An antibody Fv against a stress-response A/B barrel protein

The binder covers a largely helical surface, bordered by a loop and a short stretch of strand, on a stress-response A/B barrel domain-containing protein from unclassified Verrucomicrobiae. Binding has not been measured: every structure and outcome here is a computed prediction.

Target sequence: MPVEWRTDGGFDWRLPKPGACPRVRAMVRHSVYFWLDPSLTDEQKAAFEGGLQALFRIDVVRSGSYGKAAATAVRPVTRNSFDYALVLEFDSVERHDAYQTHPEHDVFVNSFAAWFKEVLVFDTQF

Starting design: VH: QVQLQESGAELVRPGASVKLSCKASGYISIFDYDNWVKQRPGQGLEWIGNIRPYYGTTNYNQKFKDKATLTVDKSSNTAYIQLSSPTSEDSAVYYCTRNALRHTYWGQGTTLTVSA VL: DIQLTQSPALMSASPGEKVTMTCSASSSIYASYWYQQKPRSSPKPWIYLTSKLTSGVPARFSGSGSGTSYSLTISSMEAEDAATYYCQQLTQLPYTFGGGTKLELK

Predicted complex (target, then binder):
């Protein structure tokens, strides 16, 4: 038996109102794709992963995750040659901007930027 | 390819503040760092600190935190180091460098002489 | 601060000799970076990420190492290789340099 909606013509006031939900979705998603120098060792890659995880703890970051290129089918529109992707979510452009100048972000860039062959950034408004 | 052009040699008296410059060619990336490196005559290299030209954020070697102030003029792509209360120990060649991802570029160096 | 100790401070080599110099870190670093400096000239980037040669660096140069121990090797000394070589670490602020190895032509 499928789950049925109760449709008695009434409005369900138990649902959160727009803009009042404490689980507000991110206003800015900051997506970063890293191509690293191919000479990096597994130990160096582990250090880079630790650096990515440290970024999640910066106070203006609402949430974060990282991953590697997935083994999805190769297609003309697929750009999955990157080594790592980082996804951070911010509640506002202002919080994203504060992240960019945050001392812990500066530590990350100082520590690892010399390892980057290429970096692409996509910022999405939701 | 980035080219760095440093300001000319300086001769200053002890205590007279001095500001050295480093103009970079090209555009400023968010991943760029401008570093300053000191070399006294016949001595090795000392890292003073760096600055991100895009954001102006700085990192200092603790040894130099009370001596050097790093700034950048983003519109002219020019980094500066100001040396406070110079003494004879500050007489050196000062290099600026730019880290741009895996690439590092060096200026020609600026000789500072602090005379009595 | 991570201290980098270069050995030897001074060495000589005849044309054709193999040259090896070392850079020892007081704690583990992720990679070494090397610079060549000749008199009255700015340092030139030479080796980055421990083993990668900067564009234009002759193939007789190589770099290796891990952890706290790194080296620069010249497979066959040439007169133009006489210079002072510095190592640097970019693992932990401040980004310290080694004291240098002066390589002279014998």
């Amino acid at each position: 038996m499928p789950v049925e909606w109760r449709t008695d013509g009434g409005f369900d006031w138990r649902l959160p109102k727009p803009g009042a939900c404490p689980r507000v979705r991110a206003m800015v998603r900051h997506s970063v794709y890293f191509w690293l120098d191919p000479s990096l060792t597994d130990e160096q890659k582990a250090a880079f992963e630790g650096g990515l995880q440290a970024l999640f703890r910066i106070d203006v970051v609402r949430s974060g995750s990282y991953g590697k290129a997935a083994a999805t089918a190769v297609r003309p529109v697929t750009r999955n040659s990157f080594d790592y992707a980082l996804v951070l979510e911010f509640d506002s452009v202002e919080r994203h901007d504060a992240y960019q100048t945050h001392p812990e972000h500066d530590v990350f860039v100082n520590s690892f930027a010399a390892w980057f062959k290429e970096v692409l950034v996509f910022d999405t408004q939701f | 390819q980035v080219q760095l052009q440093e300001s000319g040699a300086e001769l200053v008296r002890p205590g007279a503040s001095v500001k050295l410059s480093c103009k970079a060619s090209g555009y400023i990336s968010i991943f760029d760092y401008d570093n300053w490196v000191k070399q006294r005559p016949g001595q090795g290299l000392e890292w003073i600190g760096n600055i991100r030209p895009y954001y102006g954020t700085t990192n200092y070697n603790q040894k130099f935190k009370d001596k050097a102030t790093l700034t950048v003029d983003k519109s002219s792509n020019t980094a500066y180091i100001q040396l406070s209360s110079p003494t004879s120990e500050d007489s050196a060649v000062y290099y600026c460098t730019r880290n741009a991802l895996r690439h590092t570029y060096w200026g020609q160096g600026t000789t500072l002489t602090v005379s009595a | 601060d991570i201290q980098l100790t270069q050995s030897p401070a001074l060495m000589s080599a005849s044309p054709g000799e193999k040259v090896t110099m070392t850079c020892s870190a007081s704690s583990s670093i992720y990679a070494s970076y090397w610079y060549q400096q000749k008199p009255r000239s700015s340092p030139k980037p030479w080796i980055y990420l421990t083993s990668k040669l900067t564009s234009g660096v002759p193939a007789r140069f190589s770099g290796s190492g891990s952890g706290t121990s790194y080296s620069l090797t010249i497979s066959s000394m040439e007169a133009e290789d006489a210079a002072t070589y510095y190592c640097q670490q970019l693992t932990q602020l401040p980004y310290t340099f080694g004291g240098g190895t002066k390589l002279e032509l014998k």

Numbering is sequential along each chain. Residues marked heavy-chain or light-chain belong to the binder. Each step is made on the running best, initially the starting design, and compared with it.

Q: What do heavy-chain R52W and R102F do together?

A: They give a far poorer predicted binder. Heavy-chain Arg52, in CDR-H2, hydrogen-bonds to the backbone of target Gln100. Heavy-chain Arg102, in CDR-H3, forms a salt bridge with target Asp37 and lies against target Phe116 and Lys117. With aromatics replacing both, the binder cannot be placed reliably, and this step does not separate their effects.

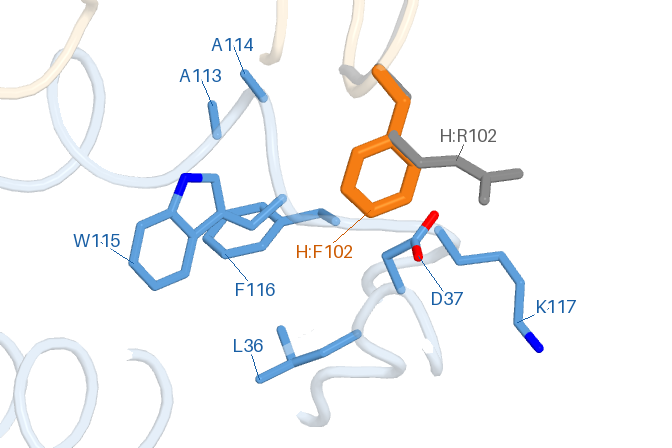
Heavy-chain R102F, laid onto the earlier pose near target Asp37, Phe116 and Lys117, with the old side chain gray, the new one orange and target residues blue. The close-ups each come from a single predicted structure, whose polar contacts are dashed; only those that persist from model to model count as bonds in the text.

Q: How does the design fare with heavy-chain F31M and R52L?

A: The pair is predicted to be strongly deleterious. Heavy-chain Phe31, in CDR-H1, rests on target Phe116 and Val119. Losing both its ring and the arginine's charge leaves no trustworthy pose from which to read new contacts.

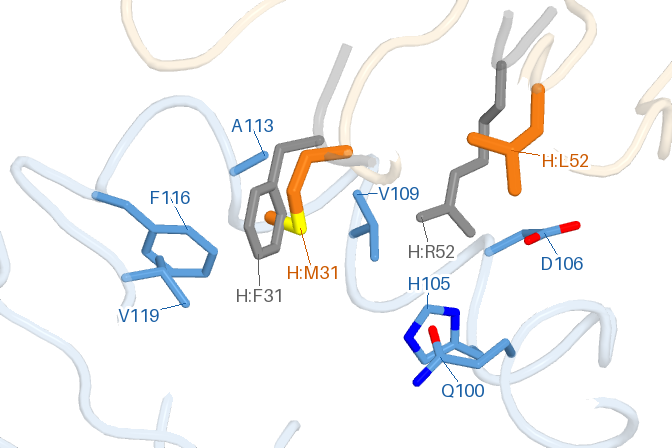
Heavy-chain F31M and R52L near target Gln100, Asp106, Phe116 and Val119.

Q: What follows from heavy-chain N59S with light-chain Y30V?

A: The predicted effect is neutral, and neither is kept. In CDR-H2, the shorter serine loses the asparagine's hydrogen bond to target Asp106. In CDR-L1, valine retains the tyrosine's packing against target Ala47, Phe112 and Trp115, though a backbone hydrogen bond to target Gln44 goes. New contacts elsewhere, with target Ser111 and Ala114, may compensate.

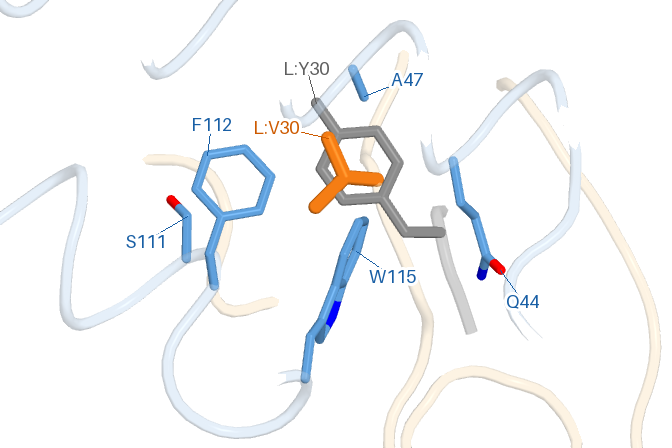
Light-chain Y30V beside target Gln44, Ala47, Phe112 and Trp115.

Q: What happens with heavy-chain F31G alone?

A: The result is a much poorer predicted binder, with no dependable placement on the target. Glycine has no side chain to cover target Phe116 and Val119, suggesting that this hydrophobic contact anchors the interface. Added loop flexibility could also contribute.

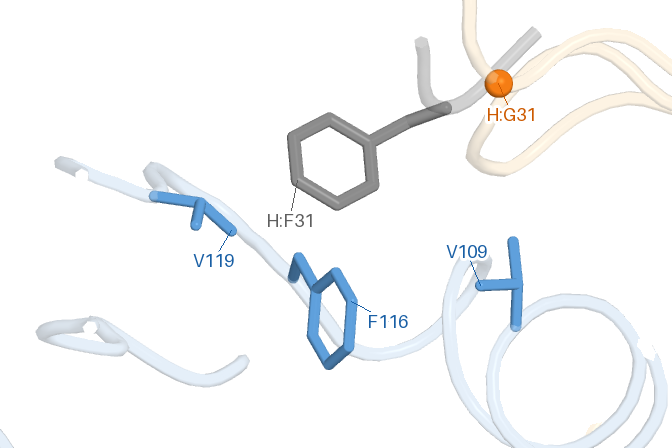
Heavy-chain F31G with target Val109, Phe116 and Val119.

Q: And heavy-chain R52W alone?

A: It is predicted to be severely deleterious. The arginine reaches the backbone of target Gln100, whereas the tryptophan variant has no convincing pose. Every variant that replaces this arginine fares badly, so a flexible, positive side chain probably suits this spot near acidic target Asp106.

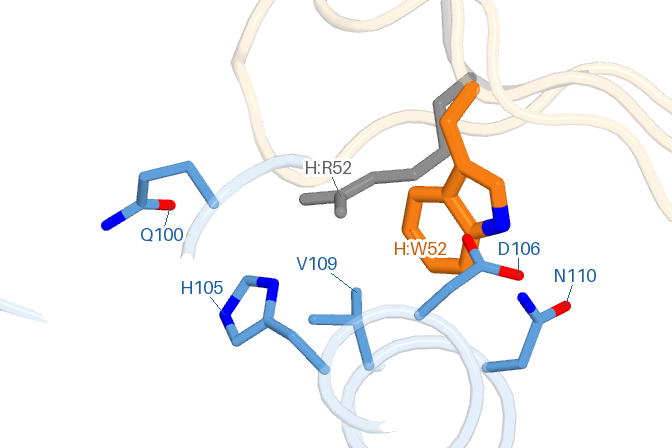
Heavy-chain R52W, laid onto the earlier pose near target Gln100, Asp106 and Val109.

Q: What is the effect of light-chain L93Y, in CDR-L3?

A: This variant is a poorer predicted binder. Leucine only grazes target Asn110, while tyrosine hydrogen-bonds to it and leans on target Asp106. However, heavy-chain Tyr33 and Asn50 lose their own hydrogen bonds to that asparagine, so the new contact seems to come at the expense of an existing network.

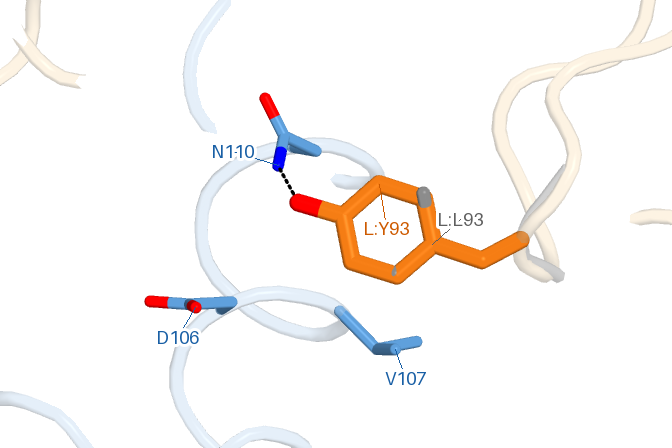
Light-chain L93Y near target Asp106 and Asn110, with the old binder laid onto the new pose.

Q: How does heavy-chain I30E, in CDR-H1, turn out?

A: It is predicted to be beneficial and enters the running best. Isoleucine has no consistent contact with the target, and glutamate merely brushes target Gln100. A charged group may suit a solvent-facing edge, but the contacts do not explain the gain.

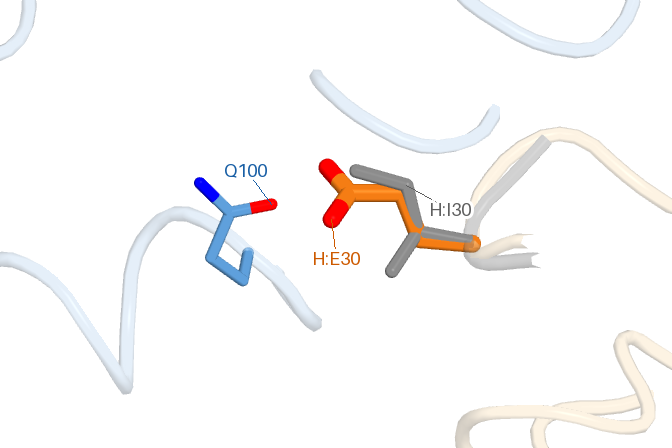
Heavy-chain I30E beside target Gln100.

Q: What do light-chain Y30R and Y33W do in CDR-L1?

A: Together they are predicted to be neutral and are not carried forward. Arginine preserves the backbone hydrogen bond to target Gln44 and the packing against target Phe112 and Trp115, though not Ala47. Tryptophan largely gives up light-chain Tyr33's contact with target Ala114 and loses its hydrogen bond to target Trp115. Neither tyrosine appears essential.

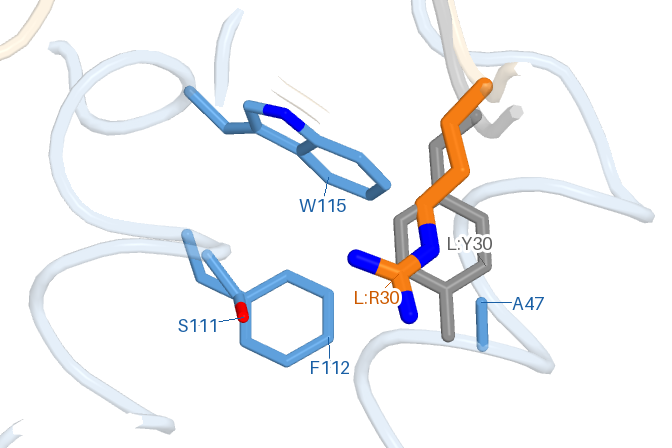
Light-chain Y30R with target Ala47, Phe112 and Trp115.

Q: What comes of heavy-chain Y33E and L101R?

A: A poorer predicted binder results. In CDR-H1, heavy-chain Tyr33 hydrogen-bonds to target Asp106 and Asn110 and touches target Val109, whereas glutamate hardly reaches the asparagine. In CDR-H3, arginine keeps the leucine's contact with target Phe116 and adds a salt bridge to target Glu118. Lost packing and a negative charge near target Asp106 may outweigh that bridge, though neither change is tested alone.

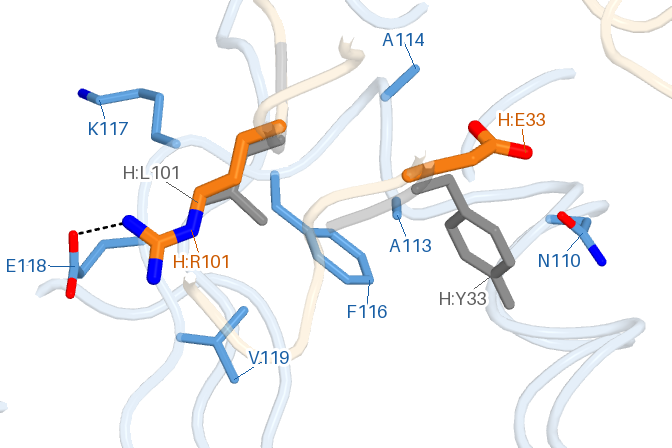
Heavy-chain L101R and Y33E near target Asn110, Phe116 and Glu118.

Q: What about heavy-chain T57I with light-chain K52R?

A: This is a better predicted binder, and both changes join the running best. In CDR-H2, isoleucine sits against target Thr101 as threonine does. In CDR-L2, arginine keeps the lysine's salt bridge to target Asp37 and contact with target Ser39, and now also lies against the aspartate. That fuller contact may help, but the credit belongs to the pair. The gain comes despite lost hydrogen bonds from heavy-chain Arg52 to target Gln100 and from light-chain Tyr33 to target Trp115.

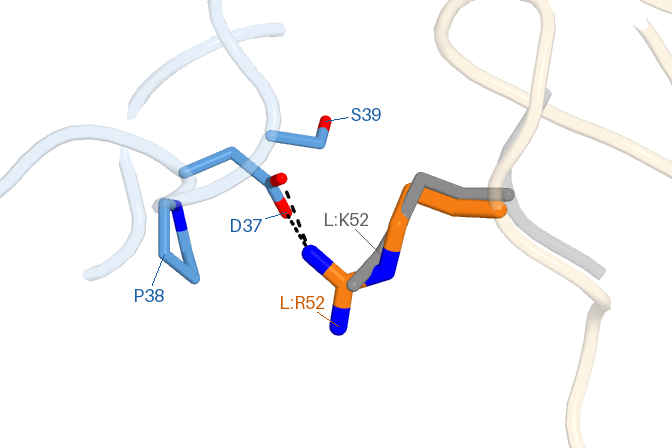
Light-chain K52R beside target Asp37, Pro38 and Ser39.

Q: How do light-chain S51Q and Y95P affect the design?

A: They are predicted to be neutral, so the running best stands. In CDR-L2, glutamine hydrogen-bonds to the backbone of target Ser39, which the original serine only skims. In CDR-L3, proline gives up the tyrosine's packing and hydrogen bonds with target Asn110. Gain and loss may cancel, or both may be small.

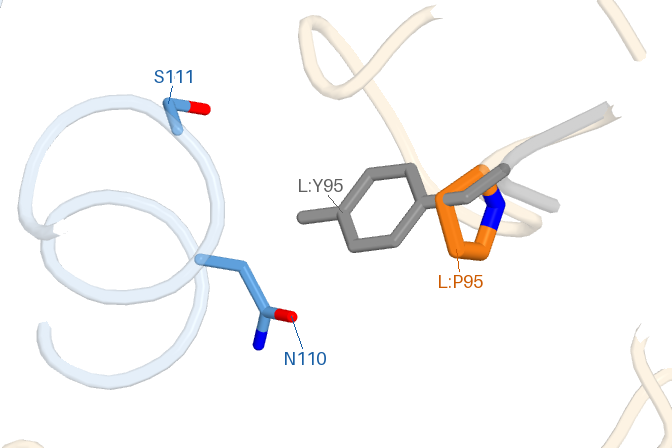
Light-chain Y95P with target Asn110 and Ser111.

Q: What results from heavy-chain L101P with light-chain S51T?

A: The combination is predicted to be deleterious. Proline still meets target Phe116, and threonine, like serine, scarcely reaches target Ser39. Neighbouring heavy-chain Arg102, however, loses packing against target Asp37 and Trp115. Proline's constrained backbone may shift CDR-H3, although its effect is not isolated.

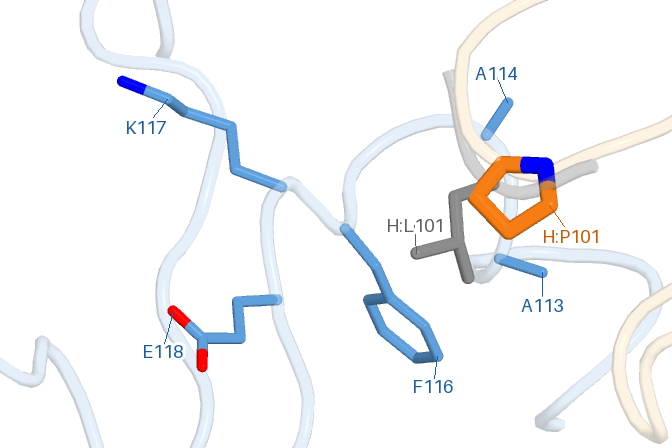
Heavy-chain L101P near target Ala114, Phe116 and Lys117.

Q: What does heavy-chain L101G do by itself?

A: It is predicted to be neutral and is not kept. Glycine has only faint contact with target Phe116, while the backbone of light-chain Thr91 gains a hydrogen bond to target Ser111. The leucine's packing therefore seems dispensable.

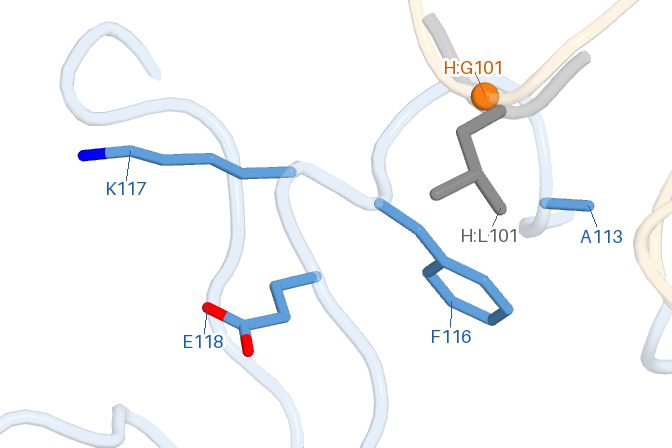
Heavy-chain L101G near target Ala113, Phe116 and Glu118.

Q: How do heavy-chain Y33L and N99Q fare?

A: They are predicted to be beneficial, and both are kept. Leucine stays against target Asn110 but lacks the tyrosine's hydrogen bonds and its contact with target Val109. In CDR-H3, glutamine just reaches target Ala114, where asparagine makes no lasting contact. The backbone of light-chain Thr91 also bonds to target Ser111. Uncharged leucine may fit near target Asp106 better than glutamate does, but the contacts do not clearly explain the gain.

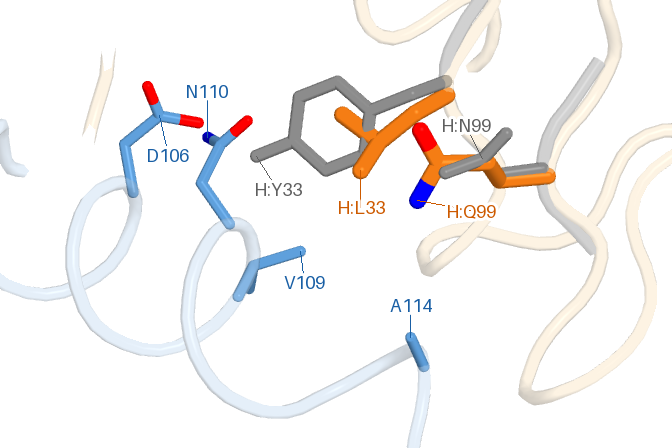
Heavy-chain Y33L and N99Q with target Asp106, Val109, Asn110 and Ala114.

The overall best carries heavy-chain I30E, Y33L, T57I and N99Q with light-chain K52R. It is a far better predicted binder than the start, with a confidently modelled interface.

Final design: VH: QVQLQESGAELVRPGASVKLSCKASGYISEFDLDNWVKQRPGQGLEWIGNIRPYYGITNYNQKFKDKATLTVDKSSNTAYIQLSSPTSEDSAVYYCTRQALRHTYWGQGTTLTVSA VL: DIQLTQSPALMSASPGEKVTMTCSASSSIYASYWYQQKPRSSPKPWIYLTSRLTSGVPARFSGSGSGTSYSLTISSMEAEDAATYYCQQLTQLPYTFGGGTKLELK

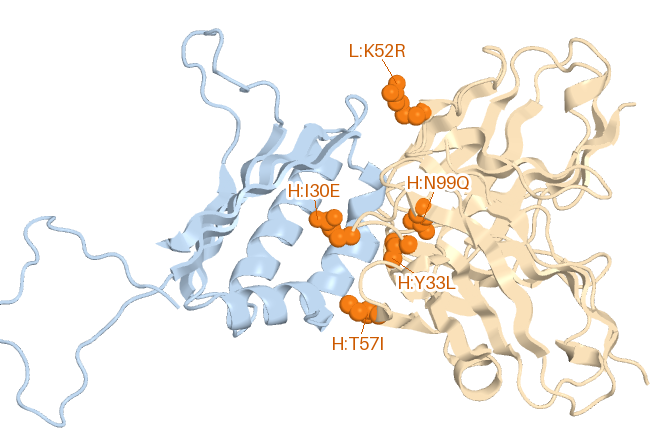
The whole final complex, with the target pale blue, the binder pale orange and side chains that differ from the start as orange spheres.

The predictions favor a large hydrophobic side chain such as phenylalanine at heavy-chain 31, covering target Val109, Ala113, Phe116 and Val119. They also favor arginine at heavy-chain 52, which forms a salt bridge with target Asp106 in the final model. Target Asp37 is met by heavy-chain Arg102 and light-chain Arg52, though neither is tested alone. Heavy-chain Asn50 hydrogen-bonds to target Asn110, and light-chain Tyr30 and Leu49 cover target Trp115.

Glutamate is favored at heavy-chain 30 and, within paired changes, aliphatic side chains at heavy-chain 33 and 57 and glutamine at heavy-chain 99. Light-chain 30 tolerates varied side chains that preserve its packing. The predictions argue against stripping heavy-chain Phe31, replacing heavy-chain Arg52, or putting tyrosine at light-chain 93. Less certainly, they disfavor glutamate at heavy-chain 33 and proline at heavy-chain 101.